The target is a putative pterin-4-alpha-carbinolamine dehydratase from Phycisphaerae.

Target sequence: MPPEKLTSTQLQDALKTLPEWVEAGEAVQRTFQFKDFAASMMFVDQVAKYAEEVQHHPDIMIRYSRVTLTSSTHDSGGITQNDVALAKRADEIAASIPWPQPAPGSGAPPQPAAEAEPKPPEKAGSGKKKKGG

Starting minibinder: MKLIKKIYNSPNLKFYFFKFGDDYYILIISKEDGKEYFTLFKAEAKDDDYQFLLKPAKSEEYEKILKEAKEIVKN

Modelled complex:
Amino acid sequence: MPPEKLTSTQLQDALKTLPEWVEAGEAVQRTFQFKDFAASMMFVDQVAKYAEEVQHHPDIMIRYSRVTLTSSTHDSGGITQNDVALAKRADEIAASIPWPQPAPGSGAPPQPAAEAEPKPPEKAGSGKKKKGG
Amino acid sequence: MKLIKKIYNSPNLKFYFFKFGDDYYILIISKEDGKEYFTLFKAEAKDDDYQFLLKPAKSEEYEKILKEAKEIVKN
């Protein structure tokens, strides 16, 4: 059985403890700003580990030192306690990220993400995400 | 499967960008207290440098893709 979708009241109550998260359509979303690319990569890694542990994965948008997490429960058609739990864990992870010392050749060279030319997502030309069998 | 780019590479944390068939993936390899962790996401490059969208990988092919990705990064 998929997890139960939160009611509007339940979601509003949950968001009171998550003031930097917003409801975005059928998801909750927050953008995190880090000092540099290394810090954002450490954050993404820790979020990914949590996602694997609980078997609930957000969409993760990486823009150099900014990371946007978007979490929803597709099987439930909206936001569930799994999304709220992920949001709370992400905030804890972000608060614990140390500012790494710069290392020679670590990560990509400093290029502002806003200067990069975006490419359309690779949606296999169909414009839809294909499901595996 | 083809390695396209090493997005991030440090002694304890690596991000690798791969092509597998018509799809793209990112493999995250982290080392913590002597243990290795591997996480795989389906990926879309937004500008080929620092902008990536990571989405859940499909479970049916996850272990196959993960195994092949691990073999590539060992070489």

Every structure and every effect on binding described here comes from computation, not from measurement.

Problem: Y8, on the binder's first strand, lies against F37, A38 and M41 of a target helix. What does Y8I do?

Solution: Predicted binding is greatly reduced, so the starting design remains the running best. The binder shifts, and I8 reaches target F37 and M41 but not A38. A short, branched side chain probably covers this nonpolar patch less well than a ring.

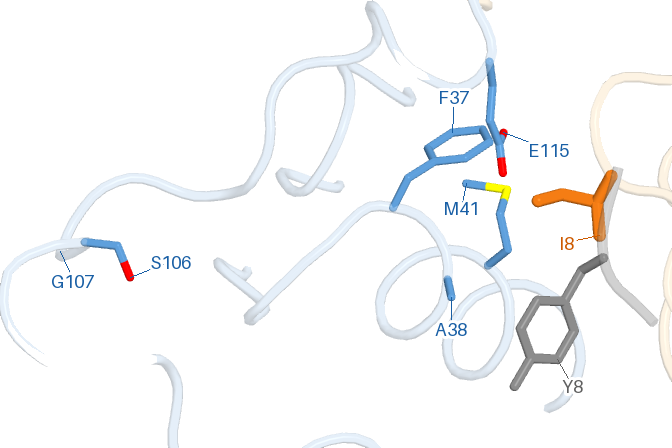
Y8I near target F37, A38 and M41, with the old side chain gray, the new one orange and target residues blue. Only one of the repeated predictions is pictured each time, with dashes for its possible hydrogen bonds; the description keeps to bonds found in a majority of the models.

Problem: Binder I7 touches target F37, F15 touches M41 and V44, F41 meets A48, H57 and I60, and Q51 meets R63. How does I7N/F15W/F41L/Q51E fare?

Solution: It is a far poorer predicted binder. E51 forms a salt bridge with target R63, but N7 has no steady partner and L41 keeps only target A48. W15 takes over target F37, A38 and M41 from binder Y8, suggesting that the larger ring crowds out a useful neighbor.

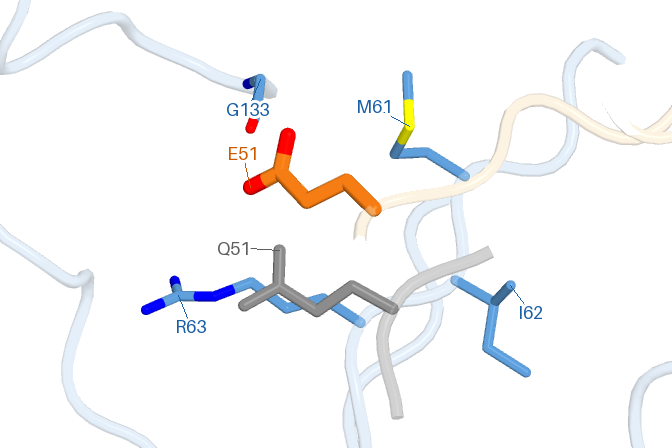
Q51E beside target M61, I62 and R63.

Problem: Binder I29 has no steady target contact, Y37 rests on target K49, Q51 meets target R63, and F52 pairs backbones with target I62. What follows from I29V/Y37R/Q51E/F52Y?

Solution: Predicted binding is improved, and this becomes the running best. In a shifted pose, binder R37 forms a salt bridge with target D45, though it lies near the like charge of target K49. E51 and Y52 keep the earlier contacts. The new charge pair may explain the gain, but no replacement is tested alone.

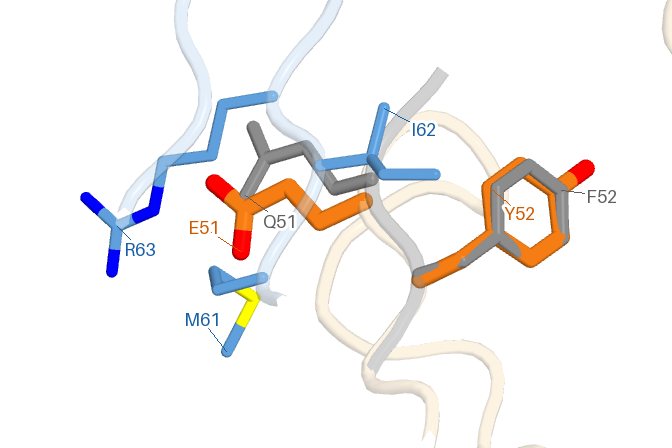
Q51E and F52Y with target M61, I62 and R63.

Problem: Binder Y8 covers target F37, A38 and M41, while E51 lies along target R63. What is the effect of Y8R/E51Q?

Solution: The pair is computed to be strongly unfavorable. Q51 stays with target R63, but R8 makes no lasting contact, and binder N9 meets target A38 instead. A charged side chain seems a poor match for this hydrophobic patch.

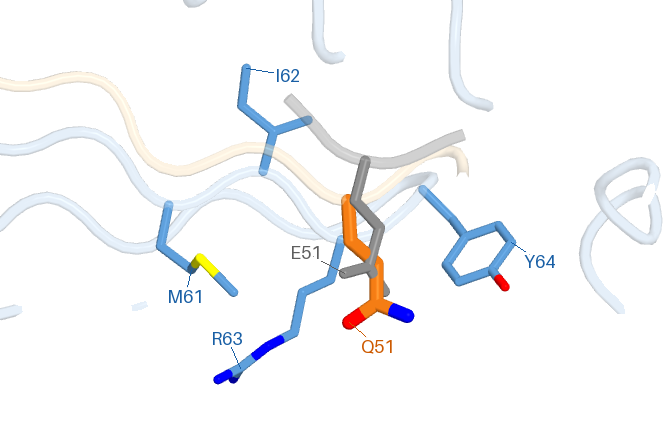
E51Q near target M61, I62, R63 and Y64.

Problem: Binder L13 touches target M41, M42 and D45, and F15 touches target M41 and V44. On the fifth strand, E51 meets target R63, while L54 pairs backbones with target I60 and leans on I62. What does L13F/F15L/E51R/L54F bring?

Solution: Predicted binding is sharply reduced. The binder moves, with F13 keeping the old partners and L15 trading target V44 for F37. R51 only grazes target Y64, and F54 loses the backbone hydrogen bond to target I60. Disturbing helix and strand contacts together is the likely cost.

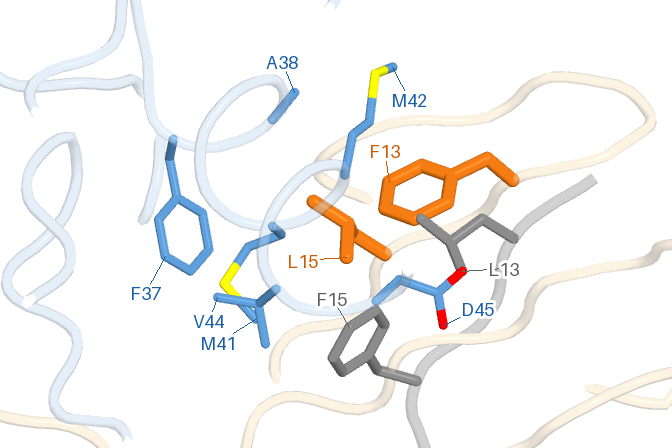
L13F and F15L with target F37, M41, M42, V44 and D45.

Problem: Binder F15 sits against target M41 and V44, and S30 hydrogen-bonds to target D45. How does F15I/S30H compare with the running best?

Solution: It is a poorer predicted binder. H30 preserves the hydrogen bond in a shifted pose, but I15 reaches only target M41. Isoleucine may be too short to fill the space beside target V44.

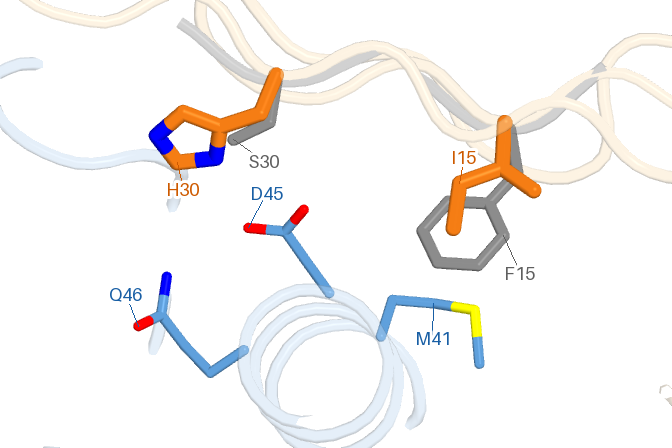
F15I and S30H near target M41, D45 and Q46.

Problem: Binder L13 contacts target M41, M42 and D45, and loop residue D48 touches target P121. Y52 pairs backbones with target I62, and L53 rests on target M61. What happens with L13G/D48Y/Y52T/L53I?

Solution: The set is computed to be highly unfavorable. T52 and I53 maintain the strand contacts and Y48 finds target F37 as the binder shifts, but G13 holds nothing. Removing leucine from the target's methionines is a plausible cause, though it is not isolated.

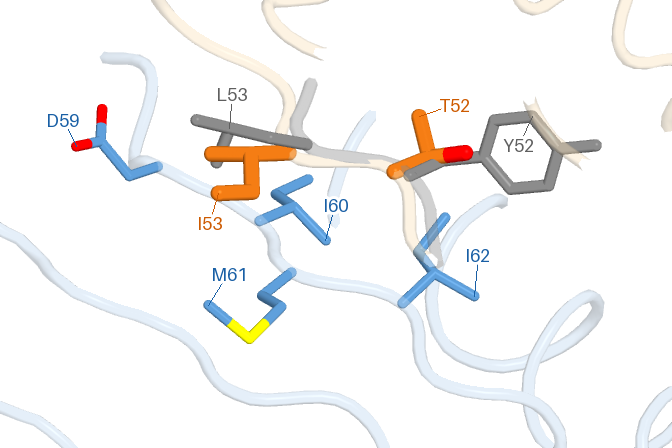
Y52T and L53I along target D59, I60, M61 and I62.

Problem: Binder S30 hydrogen-bonds to target D45, while D48, Y50 and K55 touch target P121, Y64 and D59, respectively. Where does S30A/D48G/Y50T/K55R lead?

Solution: Predicted binding is essentially unchanged, and the set is not kept. A30 and T50 only brush the former partners, G48 has none, and R55 forms a salt bridge with target D59. Gains and losses may cancel.

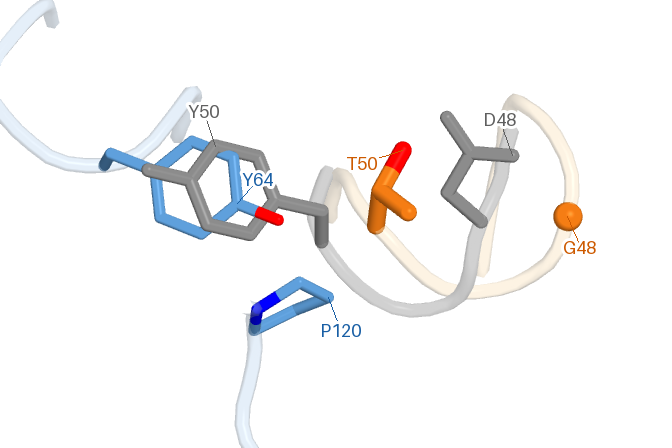
Y50T and D48G with target Y64 and P120.

Problem: Binder L54 shares a backbone hydrogen bond with target I60 and lays its side chain on target I62. What does L54V change?

Solution: Predicted binding is reduced. The backbone bond survives, but V54 falls short of target I62, and a new salt bridge from binder K55 to target D59 does not compensate. Leucine's extra reach appears to matter even when strand pairing is intact.

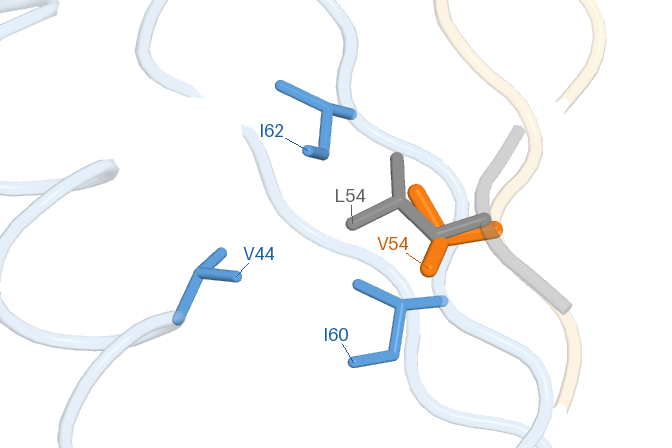
L54V among target V44, I60 and I62.

Problem: In a binder loop, K46 touches target M61 and Y50 touches target Y64. How does K46P/Y50F turn out?

Solution: The pair is computed to be about neutral, and the running best stands. P46 leaves target M61, while F50 stays against target Y64 and makes a backbone hydrogen bond with it. Neither the lysine contact nor the tyrosine hydroxyl seems essential.

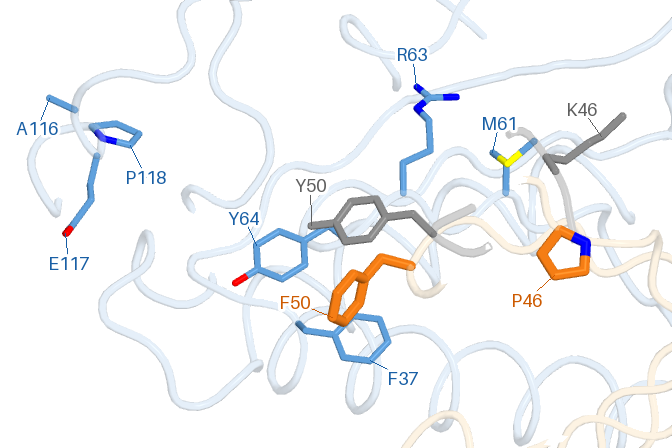
Y50F and K46P near target F37, M61, R63 and Y64.

Problem: Binder I7 meets target F37, F15 meets M41 and V44, F41 meets A48 and I60, and K55 meets D59. What comes of I7M/F15L/F41L/K55R?

Solution: The result is a much poorer predicted binder. M7 retains target F37 and R55 forms a salt bridge with target D59, but L15 again swaps target V44 for F37, and L41 loses target I60. Binder Y8 and L13 also leave target M41. Exchanging both rings for leucine probably loosens the hydrophobic center.

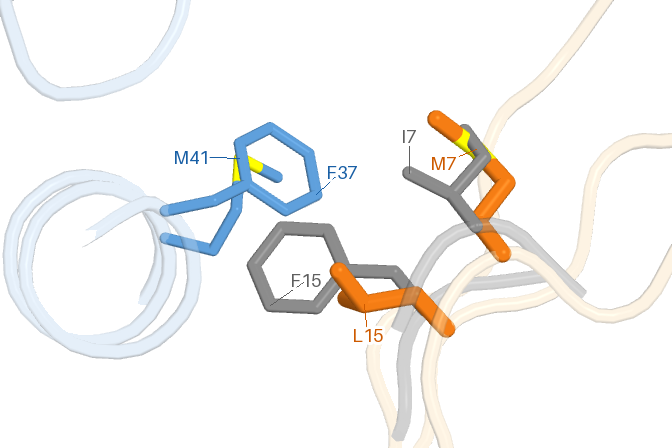
F15L and I7M beside target F37 and M41.

Problem: Binder Y8 spans target F37, A38 and M41, while I28, E51 and P56 touch target D45, R63 and H57, respectively. How does Y8D/I28W/E51D/P56L perform?

Solution: Predicted binding is reduced by a wide margin. W28 spreads across target M41, V44 and D45, L56 adds target A48, and D51 keeps target R63. However, the pose changes, D8 has no steady partner, and binder F15 loses target V44. Added bulk apparently cannot make up for these losses.

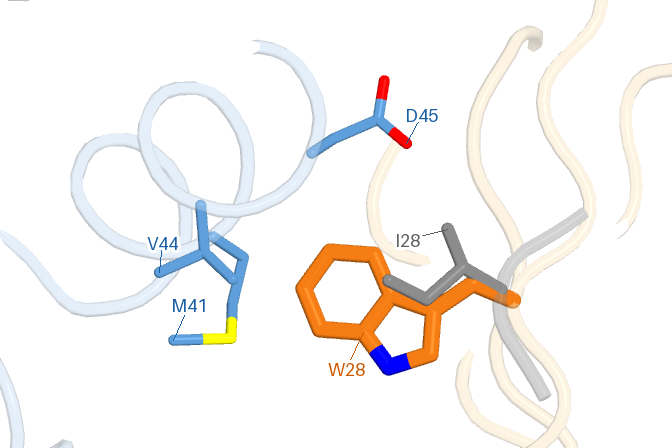
I28W against target M41, V44 and D45.

Problem: Binder D48 touches P121 in a target loop. What does D48G do alone?

Solution: It is computed to be favorable and joins the running best. G48 has no steady target contact, but nearby binder Y50 regains target F37. Glycine may let the loop settle more comfortably. Its earlier, neutral trial also removed the Y50 ring, which could have masked the benefit.

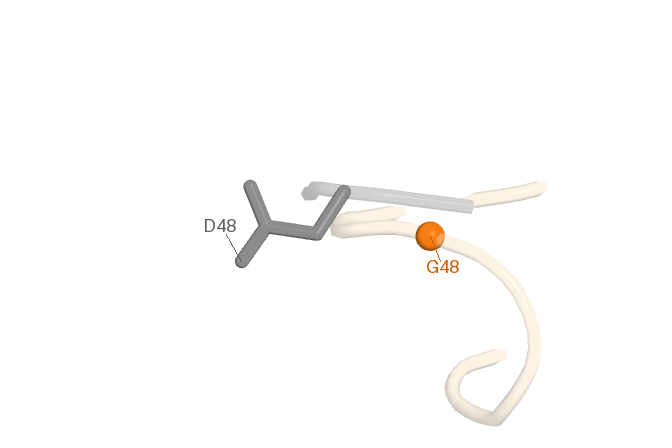
D48G, with no target residue close enough to be drawn.

Problem: Binder K55 lies against D59 on a target strand. What is the effect of K55R by itself?

Solution: Predicted binding is about the same, so lysine stays. R55 forms a salt bridge with target D59, but lysine does so in some variants too, and arginine probably offers little extra.

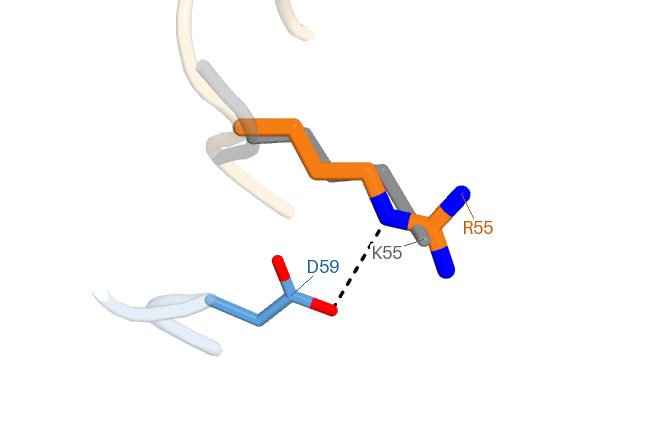
K55R beside target D59.

Problem: Binder N9 has no steady partner, and F15 contacts target M41 and V44. How does N9I/F15M fare?

Solution: This is a far poorer predicted binder. I9 settles on target A38 and M41, and M15 on target F37 and M41, while binder Y8 loses that whole patch. As with F15W, the new side chains seem to displace the tyrosine without doing its job.

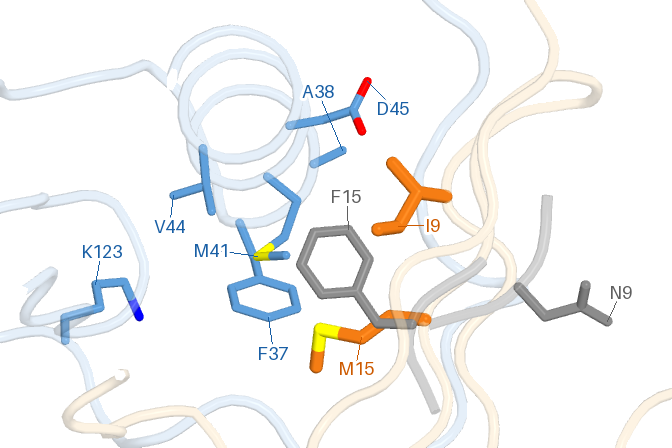
F15M and N9I near target F37, A38, M41 and V44.

Problem: Binder F41 now touches target A48, H57 and I60, and P56 touches target H57. What follows from F41M/P56A?

Solution: Predicted binding is improved, and both replacements enter the running best. The binder's M41 keeps only target I60, and A56 still meets target H57. These contacts do not explain the gain, and neither replacement can be credited alone.

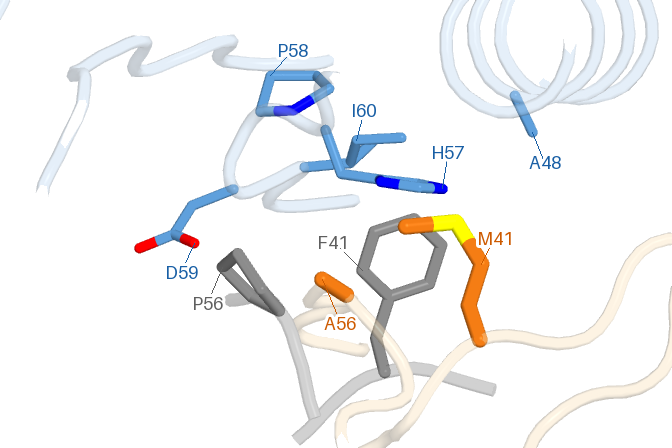
F41M and P56A with target A48, H57 and I60.

Problem: The binder's M41 rests on target I60, and E51 on target R63. What happens with M41Q/E51G?

Solution: The pair is computed to be unfavorable. Q41 only skims target A48 and H57, G51 only skims target M61 and I62, and binder L54 slips from target I62 to I60. A polar amide may suit the nonpolar site poorly, and glycine may loosen the pairing strand.

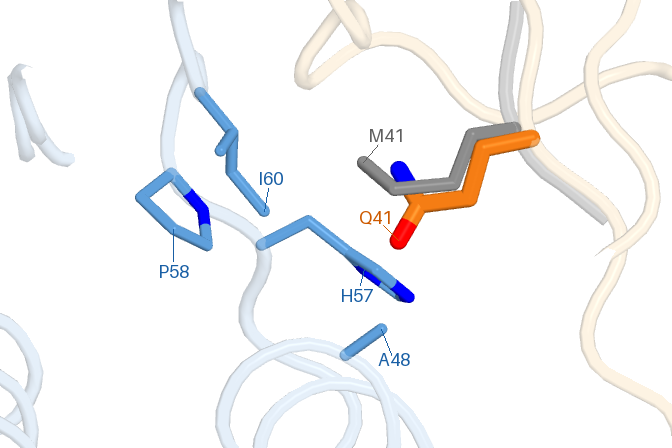
Binder M41Q near target A48, H57, P58 and I60.

Problem: Binder I28 touches target D45, and E51 touches target R63. What does I28F/E51R do?

Solution: Predicted binding is reduced. F28 extends over target V44, D45 and A48, but R51 places a positive charge beside target R63. Repulsion, crowding by the ring, or both could be responsible.

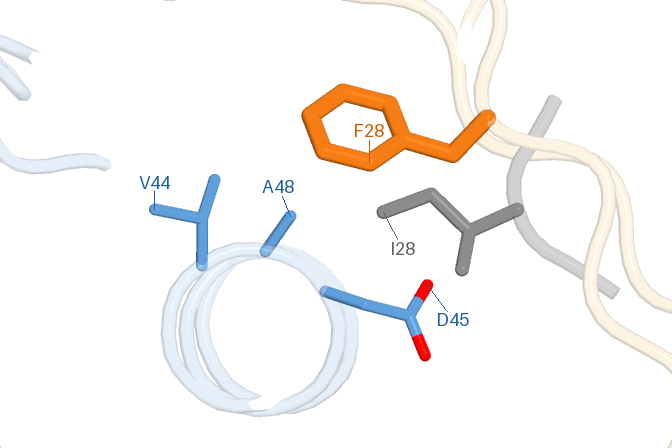
I28F against target V44, D45 and A48.

The overall best design carries I29V/Y37R/F41M/D48G/Q51E/F52Y/P56A. It is a far better predicted binder than the start, and its interface is modelled with confidence.

Final sequence: MKLIKKIYNSPNLKFYFFKFGDDYYILIVSKEDGKERFTLMKAEAKDGDYEYLLKAAKSEEYEKILKEAKEIVKN

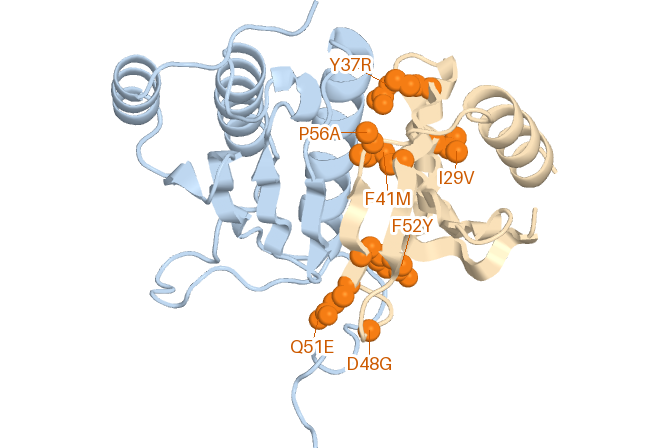
The final complex, with the target pale blue, the binder pale orange and side chains that differ from the start as orange spheres.

Against this target, the predictions favor a closely fitted hydrophobic cover for the helix bearing F37, A38, M41, M42 and V44. The binder supplies it with aromatic Y8 and F15, flanked by aliphatic I7 and L13. Every trial that replaces one of these reduces predicted binding, although only Y8 is changed alone. Farther along the helix, the favored design turns polar, with binder S30 and R37 engaging target D45, and binder E32 pairing with target K49.

The predictions also favor backbone pairing from binder positions 52 and 54 to target I62 and I60, with leucine at 54 to reach target I62 and a nonpolar side chain at 41, such as methionine, to reach target I60. Glycine suits binder loop position 48, and either lysine or arginine serves at 55. The changes to avoid, judging mostly from combined replacements, are smaller or charged residues at binder position 8, neighbors that displace Y8, loss of side-chain reach at 13, 15 or 54, and a positive charge facing target R63.